The target is a DUF6801 domain-containing protein from Amycolatopsis, possibly a single domain of it: MGFRRFLTASTATVLVLAGTAGPARAATTYDTPPGGVLYNCTFPGVGPQPVTAVAEFTGPDGVAAGSTFPITGISGTIYLGTTTRNLMRALGYDGVRGTGMVPVTASNATLDSSTGGTIPEQYWPPLTGTIGFAAGSESFVAGGPGVIVFGTGTPFSLTLQFHRAPNNTWTTAWVSSCTLKVTSPAQNTLFSPDLLVT

The starting binder is a 118-residue nanobody, numbered sequentially: EVQLVESGGGVVQPGGSLRLSCAASGFTFSNQFDYWYRQAAGIERELIATIFLGDDKDYVDSVKGRFTISRDNSENTMYLQMNSLRAEDTGLYYCARKPIYRRGTRYWGQGTLVTVSS

In silico complex, binder last:
Amino acid sequence: MGFRRFLTASTATVLVLAGTAGPARAATTYDTPPGGVLYNCTFPGVGPQPVTAVAEFTGPDGVAAGSTFPITGISGTIYLGTTTRNLMRALGYDGVRGTGMVPVTASNATLDSSTGGTIPEQYWPPLTGTIGFAAGSESFVAGGPGVIVFGTGTPFSLTLQFHRAPNNTWTTAWVSSCTLKVTSPAQNTLFSPDLLVT
Amino acid sequence: EVQLVESGGGVVQPGGSLRLSCAASGFTFSNQFDYWYRQAAGIERELIATIFLGDDKDYVDSVKGRFTISRDNSENTMYLQMNSLRAEDTGLYYCARKPIYRRGTRYWGQGTLVTVSS
């Protein structure tokens, strides 16, 4: 005759009581406009060249006025144009690494801190040419009740090394300087959605 | 829901031509990258032609001058005109589409078979 100990998981009852509405704010993904944002960036061997930047980040779906809040996971892709891709191919460059990101700006808030972003070692299959950045975060102090509107920053720079396919080496650091491209009509540079401030 | 459907594959002799079509549905066209890939038996799928933003086009060397990628945004359809076909062009041809704002997400067609036989 064996006595089986029955361990009742009393943790289930506590979880029901802790399920009150709203102590943790839901996270929201914020994205650049569907067409991305146009910049001019400098690259080795050419002056400013058009690129298209897309970015996203995670932030709260609402904040209290005057509170400090983070946005995290700032990541994105800078798509190189044909002239730049052709030049990179002609130079024997098939990859990139470094640091930097498209910075995030905010209306009705004050930037508190930024970590910047990373550009992980990445390689370009034929017909591609991109600069992927990731792992950025920023912290803001919210202004008064209303909304915060996030935007892409200008100017900004990337610190890049390029991989040389023929001899499997990396270049020294190159600073790519990026400025927002002036368009007619003016382009949309704003993330969606807006952040509610109460 | 996004769907891509290829058509226009078939059997053709060396030196012949084919026009592939890729109809997209469930997707309002805006700023996107459009692609053609091919896969020969026993080989990894390879990208052969791209339309970038602003209808900027590029091709791998093995098809440059023989293949032309195009798209008709009003019909939500992309095309691959293949001329001067060679035996090594035999394979399964896939269209793909990647919205610029959706990193890491690429939509694929089912493929259409092209056979170039002497």
């Amino acid at each position: 005759m064996g006595f089986r100990r029955f361990l009742t998981a009393s943790t289930a009852t506590v979880l029901v009581l802790a399920g009150t509405a709203g102590p943790a704010r839901a996270a929201t993904t914020y994205d650049t406009p569907p067409g991305g944002v146009l910049y001019n960036c400098t690259f080795p061997g050419v002056g400013p060249q058009p690129v298209t930047a897309v970015a996203e980040f995670t932030g709260p779906d609402g904040v209290a006025a005057g509170s400090t809040f983070p946005i995290t996971g700032i990541s994105g892709t800078i798509y190189l144009g044909t002239t730049t891709r052709n030049l990179m191919r002609a130079l024997g460059y098939d990859g990139v690494r470094g640091t930097g990101m498209v910075p995030v700006t905010a209306s009705n808030a004050t930037l508190d801190s930024s970590t910047g972003g990373t550009i992980p070692e990445q390689y370009w299959p034929p017909l591609t040419g991109t600069i992927g950045f990731a792992a950025g975060s920023e912290s803001f102090v919210a202004g008064g009740p209303g909304v915060i509107v996030f935007g892409t920053g200008t100017p900004f720079s990337l610190t890049l090394q390029f991989h040389r396919a023929p001899n499997n080496t990396w270049t020294t650091a190159w600073v790519s300087s990026c400025t927002l491209k002036v368009t007619s009509p003016a382009q949309n540079t704003l993330f969606s959605p807006d952040l509610l401030v109460t | 829901e996004v769907q891509l459907v290829e058509s226009g594959g078939g059997v053709v002799q060396p030196g012949g031509s084919l026009r592939l079509s890729c109809a997209a549905s469930g997707f309002t066209f805006s700023n996107q990258f459009d692609y053609w890939y091919r896969q020969a038996a026993g080989i990894e799928r390879e990208l052969i032609a791209t339309i970038f933003l602003g209808d900027d086009k590029d091709y791998v060397d093995s098809v440059k001058g023989r293949f032309t990628i195009s798209r008709d945004n009003s019909e939500n359809t992309m095309y691959l005109q293949m001329n001067s076909l060679r035996a090594e062009d035999t394979g399964l041809y896939y269209c793909a589409r990647k919205p610029i704002y959706r990193r890491g997400t690429r939509y694929w067609g089912q493929g259409t078979l092209v056979t170039v036989s002497s």

The site spans target strands carrying Thr52, Val54, Glu56 and Tyr79, a helix bearing Thr82 and Arg85, and loops around Pro34, Gly35 and Leu127. The nanobody's CDR3 lies across the strands and the Pro34 loop, while CDR2 faces the helix and Leu127. All structures and outcomes here are computed predictions, unverified by experiment. Each mutant is made from, and compared with, the best so far, called the working design.

What happens when CDR3 takes I100L and Y101D together?

Result: Computed binding goes down sharply, and the start remains the working design. Ile100 rests against target Gly35, Val54 and Tyr79, and Tyr101 against target Pro34. The mutant cannot be placed reliably, and neither swap can be blamed alone.

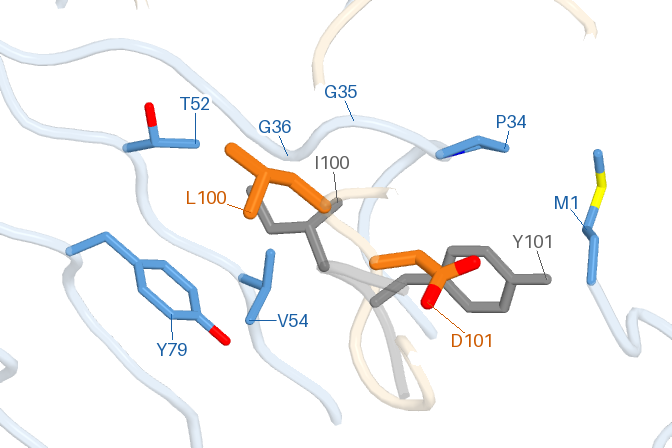
I100L and Y101D, with old side chains gray, new ones orange, and target residues including Pro34, Val54 and Tyr79 blue. Throughout, dashed lines are the polar contacts of just the one model drawn; the text follows the consensus of the predictions, so the two can differ.

How does R102G fare in CDR3?

Result: It is expected to hurt badly and is dropped. Arg102 has no steady partner and the mutant has no dependable pose, so contacts offer no explanation. Glycine may make the loop too flexible.

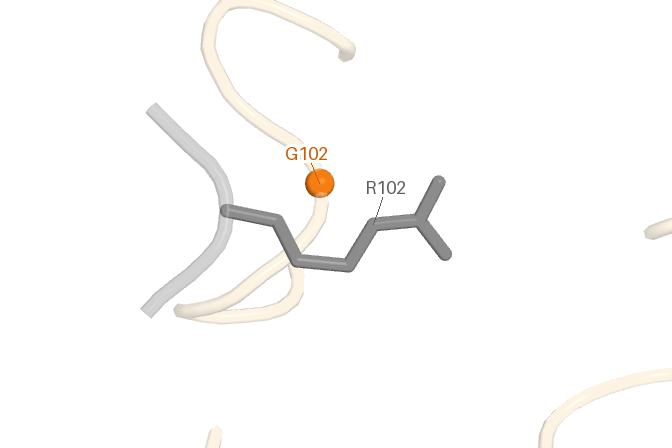
R102G, with no target residue near enough to draw.

What does F52D in CDR2 do alongside I100L?

Result: The pair outperforms in silico and becomes the working design. Phe52 leans on target Arg85, whereas Asp52 hydrogen-bonds to the side chain and backbone of target Thr82. Binder Asp58 gains a hydrogen bond to target Asn86, though binder Asp56 and Asp58 each lose an earlier salt bridge. Leu100 keeps isoleucine's partners, so a better polar fit to the helix is a plausible but unisolated cause.

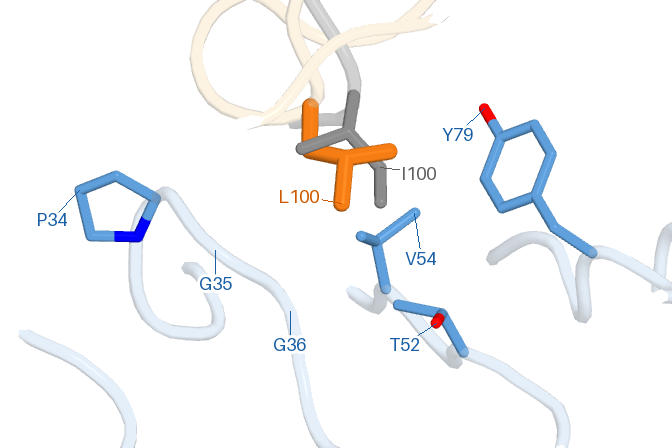
I100L beside target Gly35, Thr52, Val54 and Tyr79.

What if D58Y and L100Y introduce two tyrosines?

Result: This is computed to be strongly unfavorable, and neither stays. In CDR2, Asp58 pairs with target Arg85 and Asn86, while Leu100 fits among target Gly35, Val54 and Tyr79. No trustworthy pose emerges, perhaps through crowding or lost polar bonds.

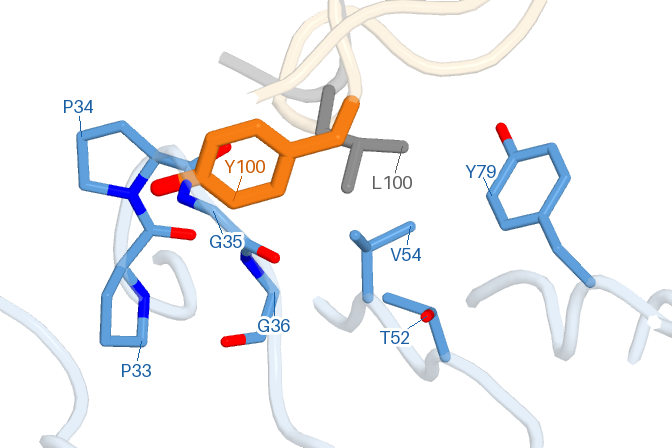
L100Y laid onto the earlier design's pose, near target Gly35, Val54 and Tyr79.

What comes of reversing a CDR3 charge with K98E?

Result: Computed binding goes up, and the swap is kept. Lys98 only rests on target Tyr79 in the working design, while Glu98 also hydrogen-bonds to it. The backbone of binder Pro99 and Leu100 gains bonds to the target's Gly35–Gly36 stretch. An acceptor for the tyrosine hydroxyl may help seat the loop.

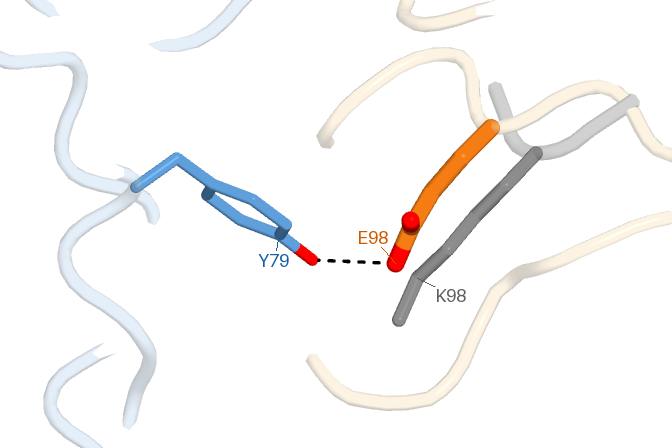
K98E next to target Tyr79.

And P99R, one residue along?

Result: It is expected to help greatly and joins the working design. Arg99 merely grazes target Pro34 and gives up proline's backbone bond to target Gly35. However, Tyr101 now reaches target Asp31, and Arg103 engages target Ser75 and Thr77. Removing the rigid proline probably lets its neighbors settle better.

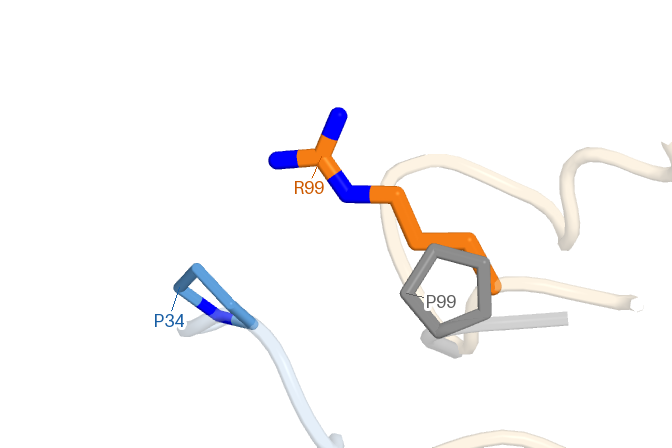
P99R near target Pro34.

What follows when E98N replaces an acid with an amide?

Result: Computed binding is about unchanged, so Glu98 stays. Asn98 retains the hydrogen bond to target Tyr79 without packing against it, and other contacts come and go. The bond seems to matter more than the negative charge.

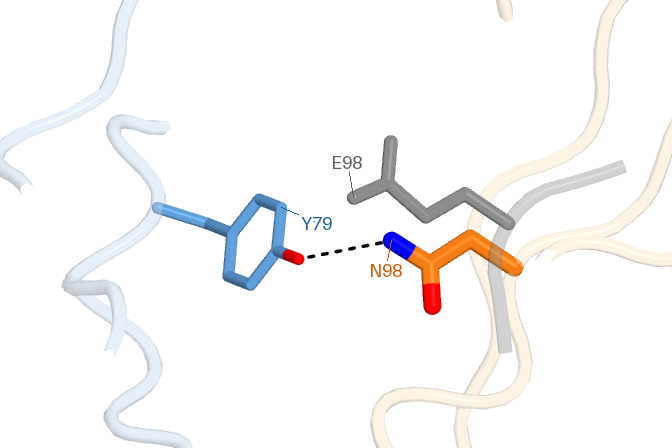
E98N beside target Tyr79.

How does Y101S compare?

Result: It underperforms in silico by a wide margin and is set aside. Tyr101 lies against target Asp31 and Pro34, whereas serine holds no lasting contact. Leu100 also loses its backbone bond to target Gly35, suggesting that the ring both covers the target loop and braces CDR3.

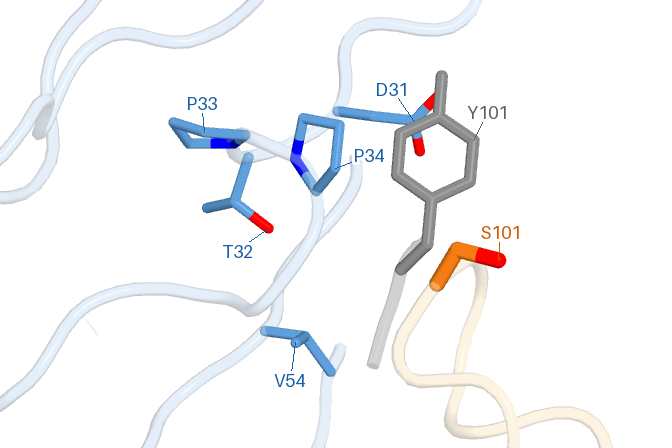
Y101S with target Asp31 through Pro34 and Val54.

What is the effect of L100H?

Result: Computed binding falls steeply, so leucine remains. Leu100 nestles among target Gly35, Thr52, Val54 and Tyr79, and the mutant finds no convincing placement. A polar ring probably suits this largely nonpolar patch poorly.

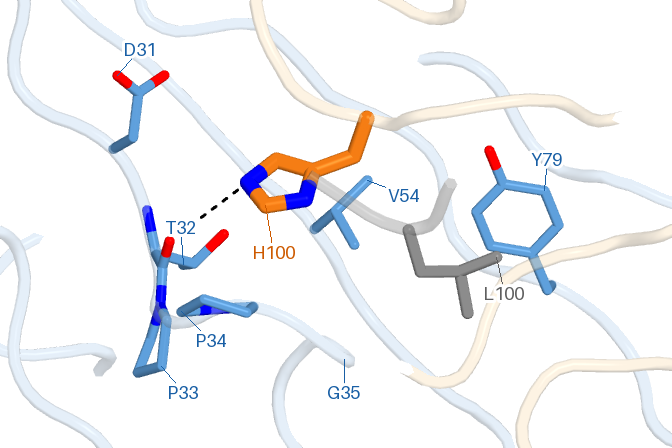
L100H near target Pro34, Gly35, Val54 and Tyr79.

What about F33Q in CDR1?

Result: The swap is computed to be unfavorable and is not kept. Phe33 presses against target Tyr79 and Arg85, which glutamine only brushes. A flat aromatic face likely matches the tyrosine ring and long arginine side chain better.

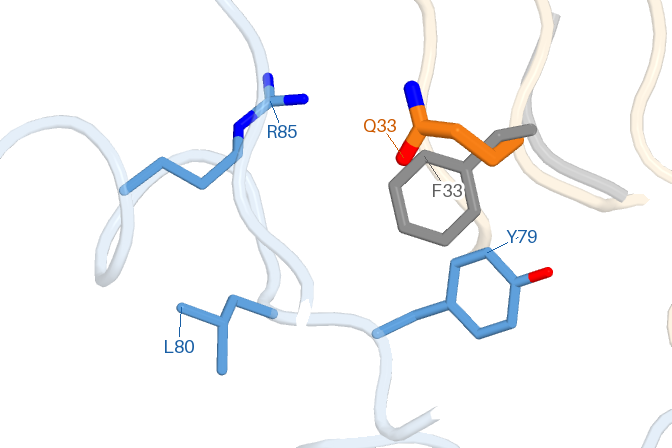
F33Q, with the old binder laid onto the new pose, near target Tyr79, Leu80 and Arg85.

How do T50V in CDR2 and R102M behave together?

Result: They are expected to hurt considerably, and both are discarded. Val50 keeps threonine's contact with target Leu127 and adds target Thr82. In the working design, Arg102 now has a salt bridge to target Glu56 and a backbone bond to target Ala55. Methionine loses both, retaining only contact with target Asp31. Lost charge pairing is a likely cause, though valine may contribute.

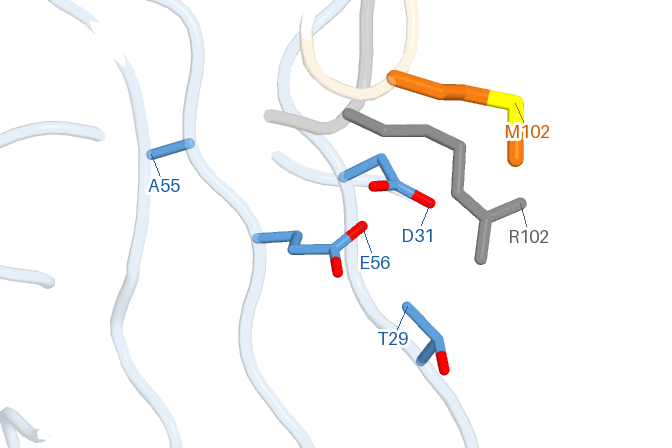
R102M among target Thr29, Asp31, Ala55 and Glu56.

What do Y59K in CDR2 and Y101L bring?

Result: Computed binding goes far down, leaving the working design as it is. Either residue at binder position 59 only skims target Leu127. Leu101 trades tyrosine's packing on target Asp31 and Pro34 for glancing touches. This echoes Y101S, although Y59K is not tested alone.

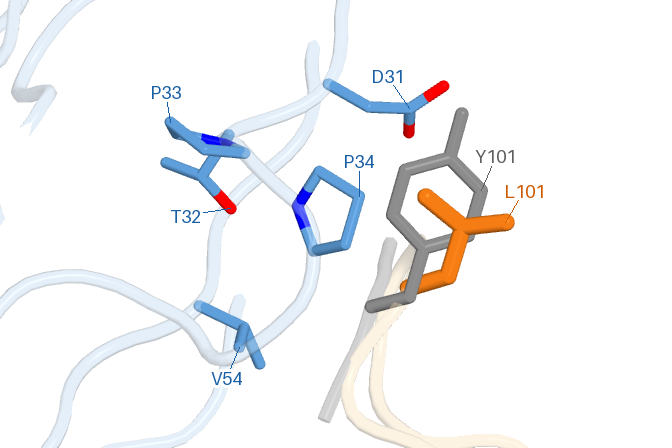
Y101L facing target Asp31 through Pro34 and Val54.

What if CDR2 carries T50F and Y59V?

Result: The mutant underperforms heavily in silico and is dropped. Phe50 reaches beyond target Leu127 to Arg85 and Thr128, while Val59 stays peripheral. Binder Asp52 gains a salt bridge to target Arg85 but loses its bond to the backbone of target Thr82, which binder Asp58 also leaves. The bulky ring may shift CDR2 along the helix.

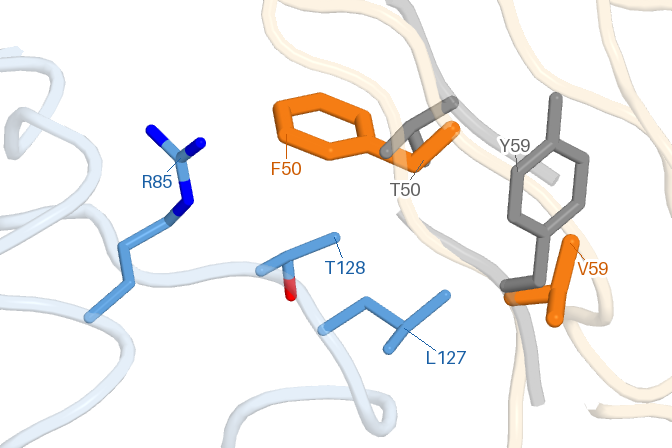
T50F and Y59V near target Arg85, Leu127 and Thr128.

Where does R103P in CDR3 lead?

Result: It is computed to be roughly neutral and is not adopted. Arg103 touches target Glu56 and Gly76 and hydrogen-bonds to target Ser75 and Thr77, while proline keeps only the Glu56 contact. New packing of binder Phe27 and Phe29 on target Pro34 may compensate.

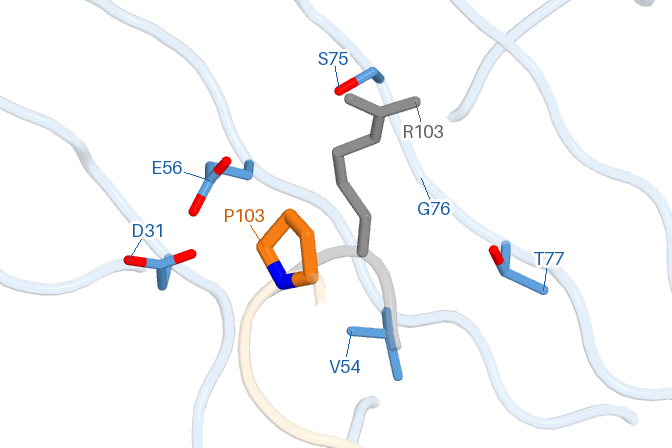
R103P beside target Glu56, Ser75, Gly76 and Thr77.

How does N31D in CDR1 combine with R103I?

Result: The pair is computed to be favorable and is carried forward. Binder Asp31 sits against target Gly35 just as asparagine does. Ile103 keeps the packing on target Ser75 and Gly76 and the backbone bond to target Thr77, but loses the Glu56 contact and Ser75 hydrogen bond. These contacts do not explain the gain, and neither swap earns sole credit.

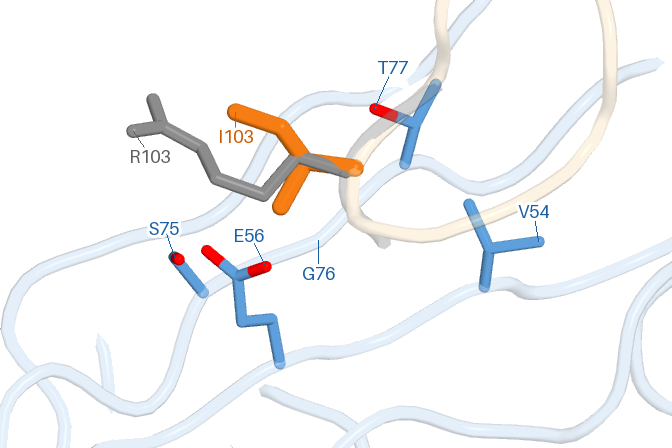
R103I beside target Glu56, Ser75, Gly76 and Thr77.

The best design overall carries N31D, F52D, K98E, P99R, I100L and R103I, and far outperforms the start in silico: EVQLVESGGGVVQPGGSLRLSCAASGFTFSDQFDYWYRQAAGIERELIATIDLGDDKDYVDSVKGRFTISRDNSENTMYLQMNSLRAEDTGLYYCARERLYRIGTRYWGQGTLVTVSS

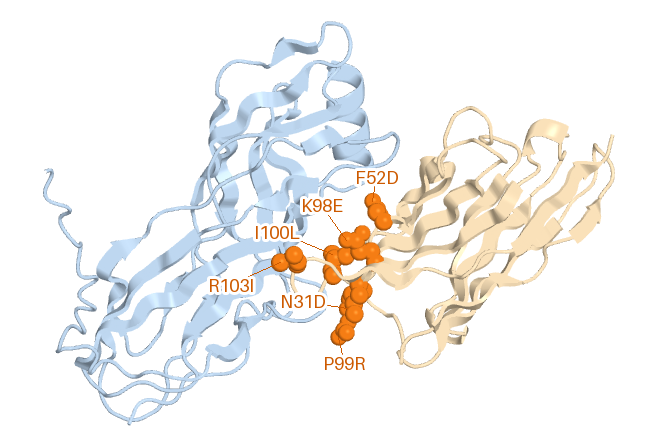
The final complex, with the target pale blue, the binder pale orange, and side chains that differ from the start as orange spheres.

What does this target want from a binder?

In CDR3, the predictions favor a hydrogen-bond acceptor at 98 for target Tyr79, arginine over proline at 99, and a branched aliphatic side chain at 100. They also favor tyrosine at 101 against target Pro34, and arginine at 102, which in the final model forms salt bridges with target Asp31 and Glu56. Position 103 is more tolerant.

Elsewhere, the favored binder has an aromatic ring at 33 against target Tyr79 and Arg85, aspartates at 52 and 58 for target Thr82 and Asn86, and threonine at 50 beside target Leu127. The predictions argue against removing the rings at 33 or 101, removing the arginine at 102, or putting a polar ring at 100. Bulky aromatics at 50 and 58 also look risky, though that evidence comes only from paired swaps.